# Fitting a minibinder to excinuclease ABC subunit B

A phenylalanine sits in a loop of the target, next to a patch of hydrophobic strand residues bordered by threonines and charged side chains. The target is excinuclease ABC subunit B from Rhodobacterales, possibly just one domain of it, and the binder has 64 residues. Every structure and binding outcome here is computed from models of the complex, not measured.

Target sequence: MRPLIALLLLTAPAQAWDFTPTPICTILNDTPDLSVRVTYDPAQPEPYAITLTRPEPWPVADTFGLRFDGSAGLTIGTGRHQLSPDRRTLTVSDTGFGNVLDGLAFNGMATALAGDTAIPFDLTGARPAVEAFRACGEVPSA

Starting binder: MIKYPDNMIIYFFDGSDDRYVEVKKLDDNDRYELKDFITGKTYIVDYKEAEKMIKEIDEEYRKR

Backbone model:
């Protein structure tokens, strides 16, 4: 018997960070526990946004934060995050995202923090997507 | 509740390097020293109050 099936169907470790330029410049990472999107939409008054979608609702909390751990660790916080009606999608938008992009590019791990909820996500492979995003979203880098 | 590490600086999402809050854990009794570098004021607060103040600082500074 040939073990042709021994290659298995375990061919989808597709937890890599990706970039797509259309319809708007987008960094994306999808895992079962968390979907992350970073977008640049120049038609919006706050053109940069990050969205974090998880299968369980985010808690209502006064702050949302991203803690980046690695070579260039930093913590970014806000009180202006918004939750979708089902609270599964959390969004932050702003006029600049230079520290978010640096956090994603130069660190190995991030943790999304809201209330008692802490969701770690792996940044391995994110830097090429961040570089493409910077080139796509603007002519000048920030 | 996720605890802030010792001597953490929290920046805001707009990427400004001159707007931040310094948070220092004082002890294991949910006490933090929060320094708002916009106003120069320092506060001793618990974690819940720290969150509320960070939110207020974020909102207030946006007005310029």
């Amino acid at each position: 018997m040939r073990p042709l099936i021994a290659l298995l169907l375990l061919t989808a470790p597709a937890q890599a960070w990706d970039f797509t330029p259309t319809p708007i410049c987008t960094i994306l990472n999808d895992t079962p526990d968390l979907s992350v999107r970073v977008t640049y939409d120049p038609a919006q008054p706050e053109p940069y946004a990050i969205t974090l979608t998880r299968p369980e609702p985010w808690p209502v909390a006064d702050t949302f934060g991203l803690r980046f751990d690695g070579s260039a660790g930093l913590t970014i916080g806000t009180g202006r995050h918004q939750l979708s009606p089902d609270r599964r999608t959390l969004t932050v938008s702003d006029t600049g995202f230079g520290n978010v992009l640096d956090g994603l590019a130069f660190n190995g791990m991030a943790t999304a923090l809201a209330g008692d909820t802490a969701i770690p996500f792996d940044l391995t492979g994110a830097r090429p997507a961040v570089e493409a995003f910077r080139a796509c979203g603007e002519v000048p880098s920030a | 509740m996720i605890k802030y590490p010792d001597n953490m600086i929290i920046y805001f999402f707009d990427g400004s390097d001159d707007r931040y809050v310094e948070v220092k854990k004082l002890d294991d009794n949910d006490r933090y020293e929060l320094k708002d570098f916009i106003t120069g004021k320092t506060y001793i607060v618990d974690y819940k109050e720290a969150e509320k103040m960070i939110k207020e600082i974020d909102e207030e500074y946006r007005k310029r």

The binder's first strand runs along the target's Thr75 and Gly77. The following loop points binder Phe13 toward the target's Phe97, and a helix lies across the target's Thr63, Thr78 and Arg80. All mutations are in the binder, and each round is compared with the best design so far.

## Round 1: tyrosine 11 to phenylalanine, aspartate 58 to isoleucine

Put simply, this pair is predicted to make the binder stick far less tightly, and it is dropped. Tyr11 normally pairs its backbone with the target's Thr75 and Gly77. Asp58, in the helix, hydrogen-bonds to the target's Thr78 and Gly79 and forms a salt bridge with its Arg80. The variant has no reliable pose. Phenylalanine could keep the backbone bonds, so losing the acid is the likelier cause, though neither mutation is tested alone.

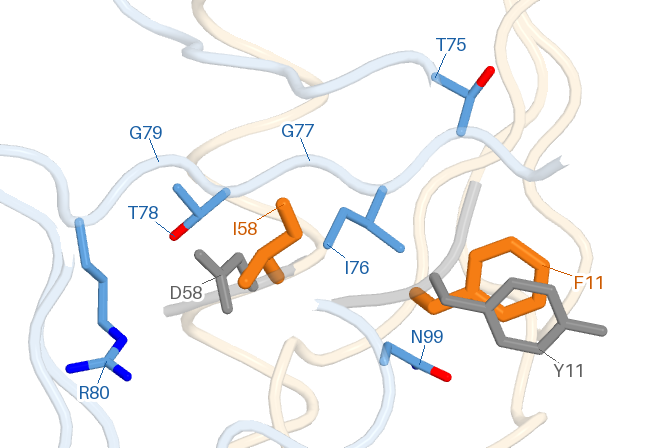
Tyrosine 11 to phenylalanine and aspartate 58 to isoleucine near target Thr75, Gly77, Thr78 and Arg80, with old side chains gray, new ones orange and target residues blue. These views use one predicted model apiece and draw its polar contacts as dashes; the text counts only contacts that most of the models share.

## Round 2: glutamate 51 to tyrosine, lysine 55 to phenylalanine

These helix mutations render the binder less potent in the model and are not kept. Tyr51 still rests on the target's Thr63 but lacks the glutamate's hydrogen bond. Phe55 keeps the target's Gly79 and loses its Asp62. Binder Ile54 and Asp58 also let go of the target's Thr63 and Thr78, respectively, which a new salt bridge from binder Glu59 to target Arg80 apparently cannot offset.

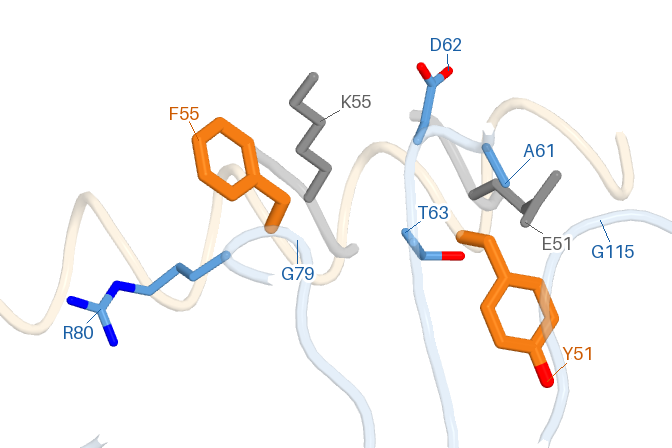
Glutamate 51 to tyrosine and lysine 55 to phenylalanine near target Asp62, Thr63 and Gly79.

## Round 3: phenylalanine 13 to methionine, lysine 55 to phenylalanine

Now, when it comes to this combination, predicted binding gets worse, so it is set aside. Phe13 ordinarily fills a pocket lined by the target's Phe64, Leu66, Ile76, Val92, Phe97 and Val100, while Lys55 lies against its Asp62 and Gly79. The model cannot place the variant with confidence, and either mutation could be responsible.

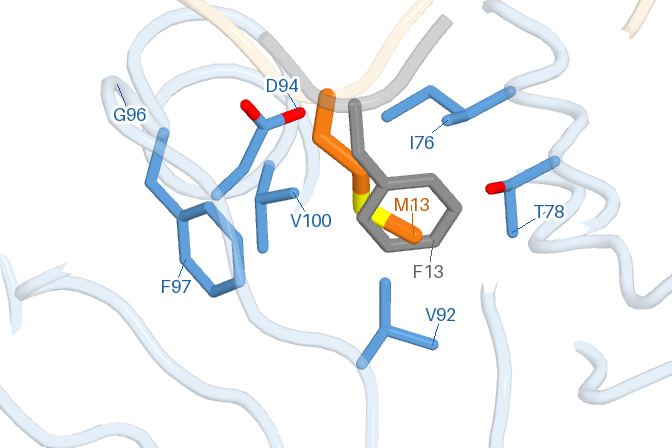
Phenylalanine 13 to methionine among target Ile76, Val92, Phe97 and Val100.

## Round 4: phenylalanine 13 to glutamate, lysine 52 to leucine, glutamate 59 to lysine

Think of this trio as a large downgrade to predicted binding. It is discarded, and no dependable pose emerges. Binder Lys52 and Glu59 only graze the target to begin with, so suspicion falls on Glu13, which would bury a charge in the oily pocket beside the target's acidic Asp94.

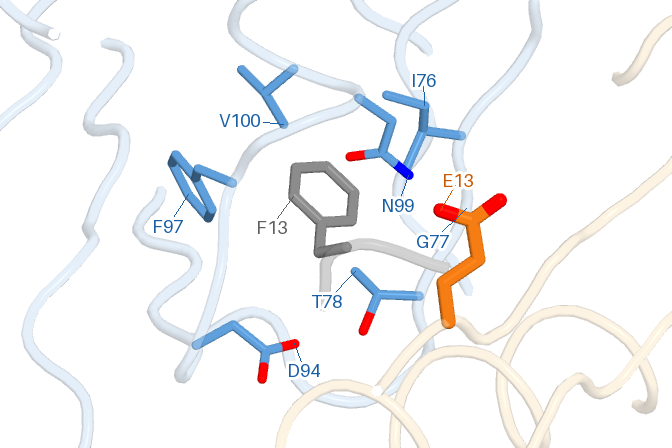
Phenylalanine 13 to glutamate, overlaid on the earlier pose, near target Ile76, Asp94 and Phe97.

## Round 5: phenylalanine 13 to tyrosine

Put simply, tyrosine here is expected to make the binder stick far less tightly, and Phe13 stays. One added hydroxyl leaves the pose uncertain. The pocket probably has neither room nor a hydrogen-bond partner for it.

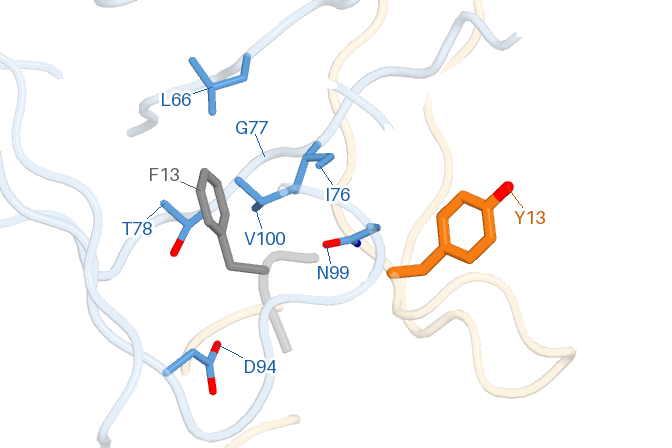
Phenylalanine 13 to tyrosine, overlaid on the earlier pose, near target Leu66, Ile76 and Val100.

## Round 6: isoleucine 9 to threonine

This mutation renders the binder more potent in the prediction, and it becomes the best design so far. Both side chains at this strand position merely brush the target's Thr75, so the contacts do not explain the gain.

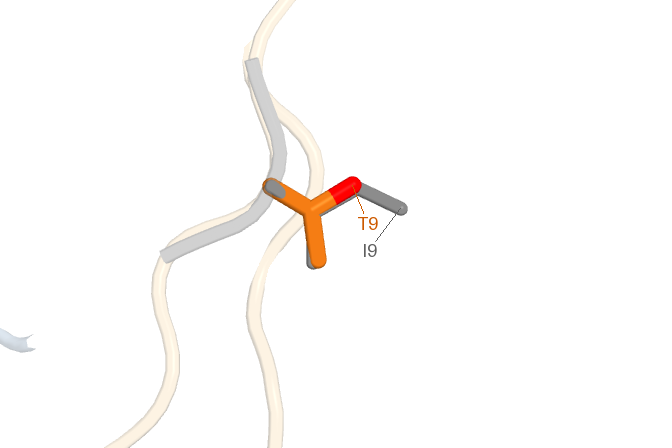
Isoleucine 9 to threonine, with no target residue close enough to draw.

## Round 7: glutamate 51 to tyrosine

Now, when it comes to Tyr51 alone, computed binding gets much worse, and Glu51 is retained. The ring still lies on the target's Thr63, but the hydrogen bond now comes from the binder's backbone. Binder Tyr4, Ile10 and Asp14 gain packing, while Met8 leaves the target's Thr75 and Asp14 loses its bond to the target's Asp94. A carboxylate seems to suit this polar edge better than a bulky ring.

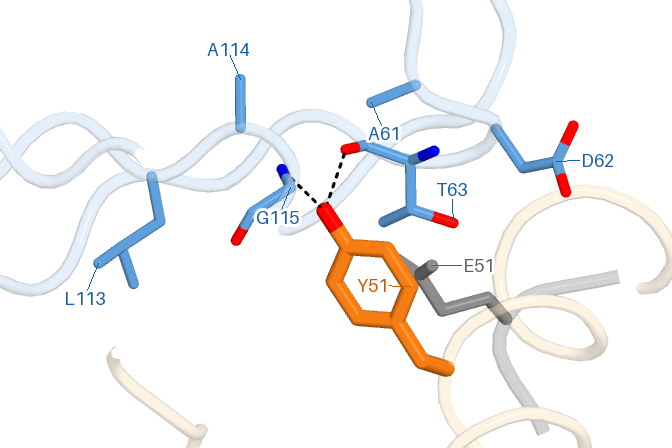
Glutamate 51 to tyrosine near target Asp62, Thr63 and Leu113.

## Round 8: lysine 52 to arginine

Think of this swap as roughly neutral for predicted binding; it is not adopted. Either positive side chain only skims the target's Asp62. Binder Lys55 stops packing on that aspartate, at no evident cost.

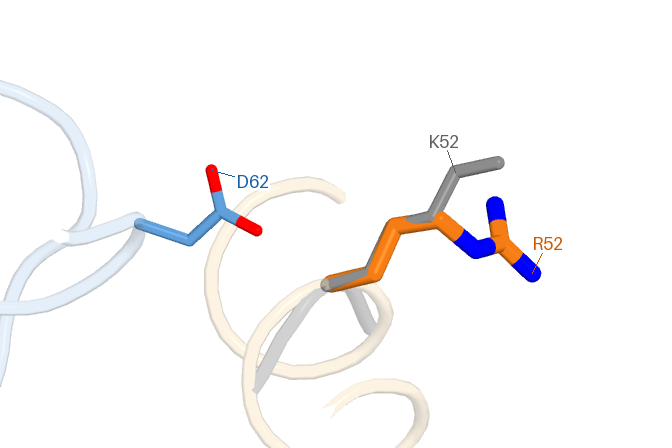
Lysine 52 to arginine beside target Asp62.

## Round 9: threonine 9 to valine, isoleucine 10 to valine, aspartate 46 to serine

Put simply, these three make the modelled binder stick less tightly, and none is kept. Binder positions 9 and 10 remain at the fringe of the target's strand around Thr75, and its position 46 has no steady contact either way. Valine does remove the polarity added in round 6, but the contacts offer no explanation.

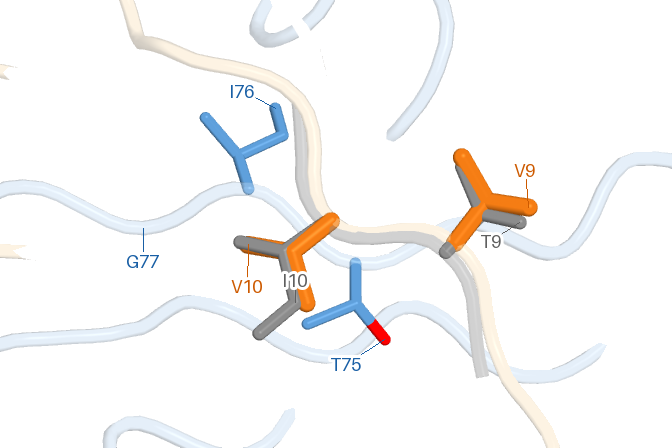
Threonine 9 to valine and isoleucine 10 to valine alongside target Thr75, Ile76 and Gly77.

## Round 10: phenylalanine 13 to arginine

Arginine renders the binder far less potent by prediction and is rejected. No trustworthy pose is found. Even with the target's Asp94 nearby, a long, charged side chain is presumably a poor match for the hydrophobic walls that surround Phe13.

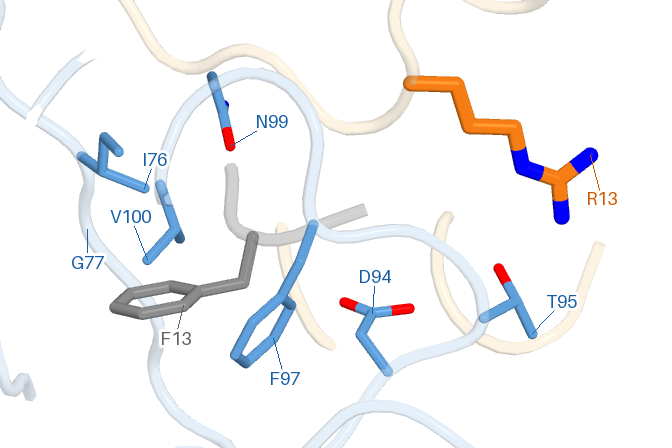
Phenylalanine 13 to arginine, overlaid on the earlier pose, near target Ile76, Asp94 and Phe97.

## Round 11: phenylalanine 12 to methionine, arginine 62 to tyrosine

Now, when it comes to this pair, expected binding gets worse, and the design stays unchanged. Met12 preserves the loop's backbone bond to the target's Asn99. Tyr62, in the helix, avoids the like-charge pairing with the target's Arg80 and hydrogen-bonds to its Glu46, but gives up the salt bridge to its Asp94. Binder Phe13 and Asp14 also lose Asp94, which may outweigh their new contacts with the target's Asn99 and Gly96.

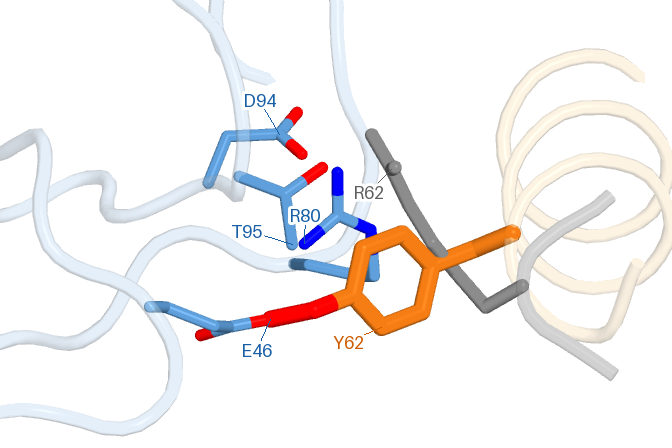
Arginine 62 to tyrosine near target Glu46, Arg80 and Asp94.

## Round 12: isoleucine 2 to alanine, phenylalanine 13 to methionine

Think of these two as an upgrade to predicted binding, and both are carried forward. Met13 reaches less of the pocket but still meets the target's Phe64, Ile76, Val92, Phe97 and Val100. Where Ile2 only grazed the target's Arg67, Ala2 pairs its backbone with the target's Gly115, and binder Met1 gains the target's Thr63 and Leu113. Methionine is evidently tolerated here, though the gain cannot be assigned to either mutation.

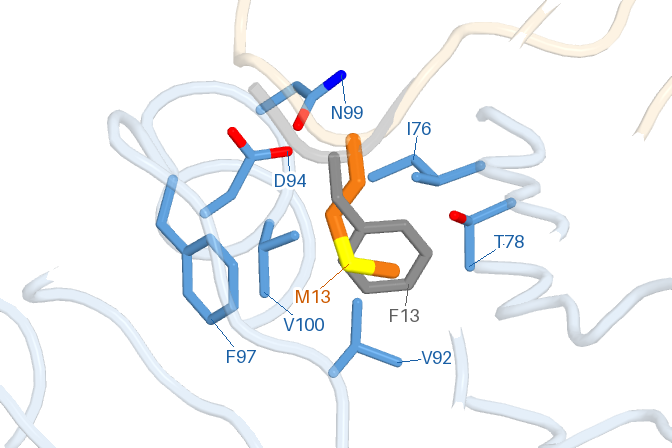
Phenylalanine 13 to methionine among target Ile76, Val92, Phe97 and Val100.

## Round 13: asparagine 7 to lysine, methionine 13 to phenylalanine, aspartate 58 to glutamate

Put simply, this set is predicted to make the binder stick more tightly, giving a new best design so far. The restored ring regains the target's Leu66, Gly77, Thr78 and Asp94. Glu58 keeps the hydrogen bonds to the target's Thr78 and Gly79 and packs against its Arg80, though without the salt bridge. Binder Arg62 loses a salt bridge to target Glu46, and position 7 makes no steady contact. Fuller pocket packing is a plausible cause, but it is not isolated.

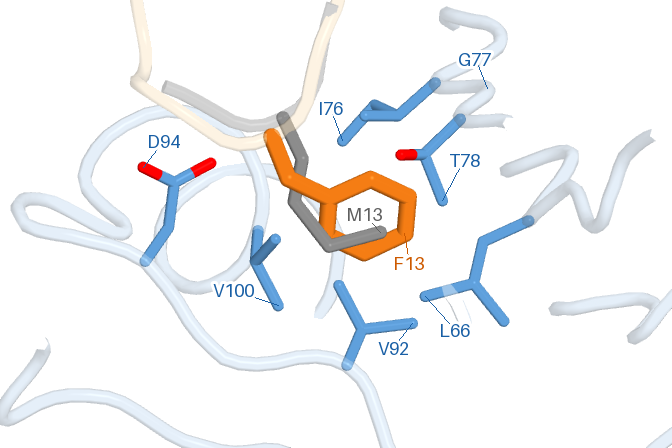
Methionine 13 to phenylalanine among target Leu66, Ile76, Val92 and Val100.

## Round 14: methionine 1 to arginine, glutamate 51 to tyrosine, lysine 55 to asparagine

Together these render the modelled binder far less potent, and all are dropped. Position 1 has no steady contact before or after. Asn55 adds hydrogen bonds to the target's Asp62, Thr63 and Gly79, but Tyr51 again forfeits the side-chain bond to Thr63, and binder Met8 and Ile54 lose their packing. Round 7 makes the tyrosine the leading suspect.

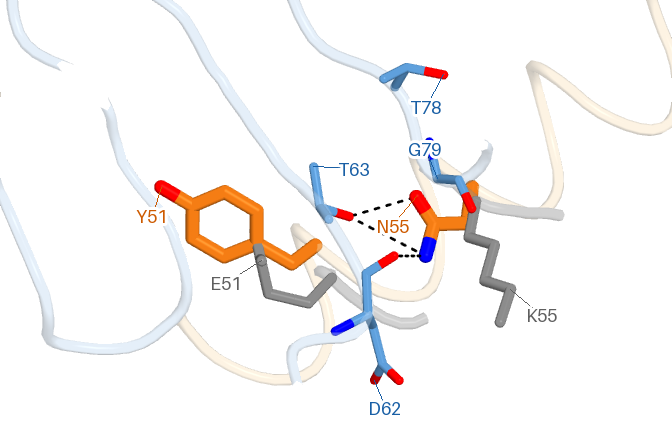
Glutamate 51 to tyrosine and lysine 55 to asparagine near target Asp62, Thr63 and Gly79.

## Round 15: alanine 2 to lysine, aspartate 14 to asparagine, isoleucine 54 to leucine

Now, when it comes to these three, predicted binding gets much worse, so none is adopted. Lys2 touches the target's Gly115 and Asp116, where Ala2 no longer had a steady hold. Asn14 trades a backbone bond to the target's Asp94 for side-chain bonds to Asp94 and Thr95, and binder Lys55 and Arg62 gain salt bridges. However, Leu54 leaves the target's Thr63 and Phe13 slips off Asp94. Those losses may matter more than the added polar contacts.

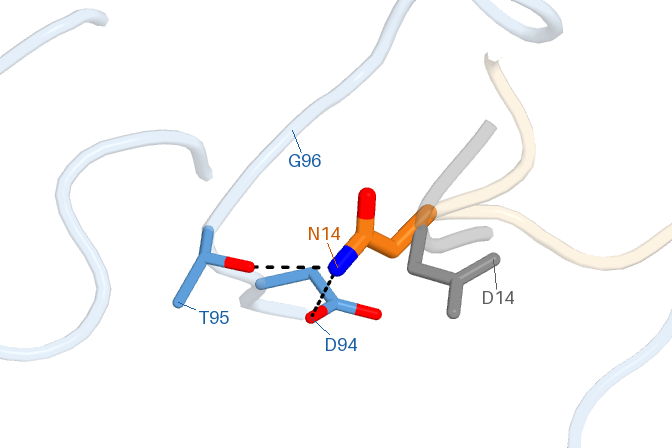
Aspartate 14 to asparagine near target Asp94, Thr95 and Gly96.

## Round 16: tyrosine 11 to tryptophan, phenylalanine 12 to leucine

Think of this pair as a large downgrade to computed binding; it is not kept. The backbone bonds to the target's Thr75, Gly77 and Asn99 survive, yet binder Phe13 and Asp14 both lose the target's Asp94. The new side chains may shift the loop that enters the pocket.

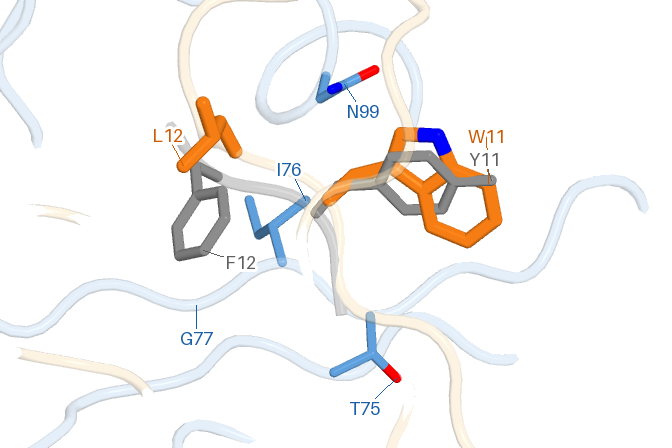
Tyrosine 11 to tryptophan and phenylalanine 12 to leucine near target Thr75, Gly77 and Asn99.

## The resulting design

The best design overall comes from round 13 and differs from the start at Ala2, Lys7, Thr9 and Glu58. It is predicted to bind far better, with a confidently modelled interface.

Final binder: MAKYPDKMTIYFFDGSDDRYVEVKKLDDNDRYELKDFITGKTYIVDYKEAEKMIKEIEEEYRKR

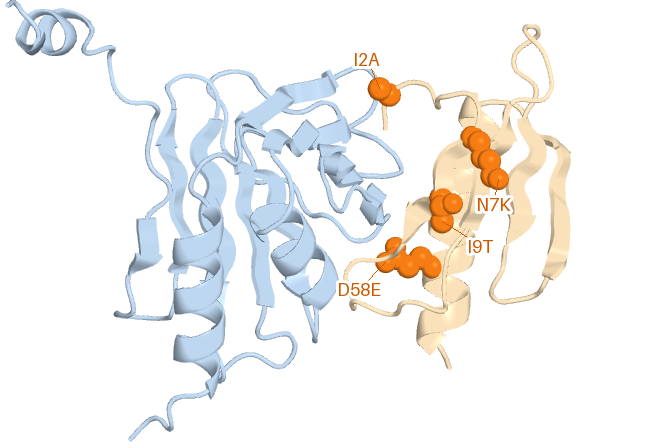
The whole final complex, with the target pale blue, the binder pale orange and side chains that differ from the start as orange spheres.

## What this target wants

The predictions favor a hydrophobic anchor at binder position 13, in the pocket around the target's Phe97. Phenylalanine fills it most fully and methionine can serve, but a hydroxyl or charge should be avoided. Around the anchor, they favor keeping Tyr11, Phe12 and Asp14, whose backbones bond to the target's Thr75, Gly77, Asn99 and Asp94, along with the small, polar Thr9.

On the binder's helix, they favor Glu51 and Ile54 against the target's Thr63, an acid at position 58 for its Thr78 and Gly79, and Arg62 for its Asp94. Tyrosine at position 51 fares poorly every time, as do combinations that place phenylalanine at 55 or loosen the loop's hold on the target's Asp94.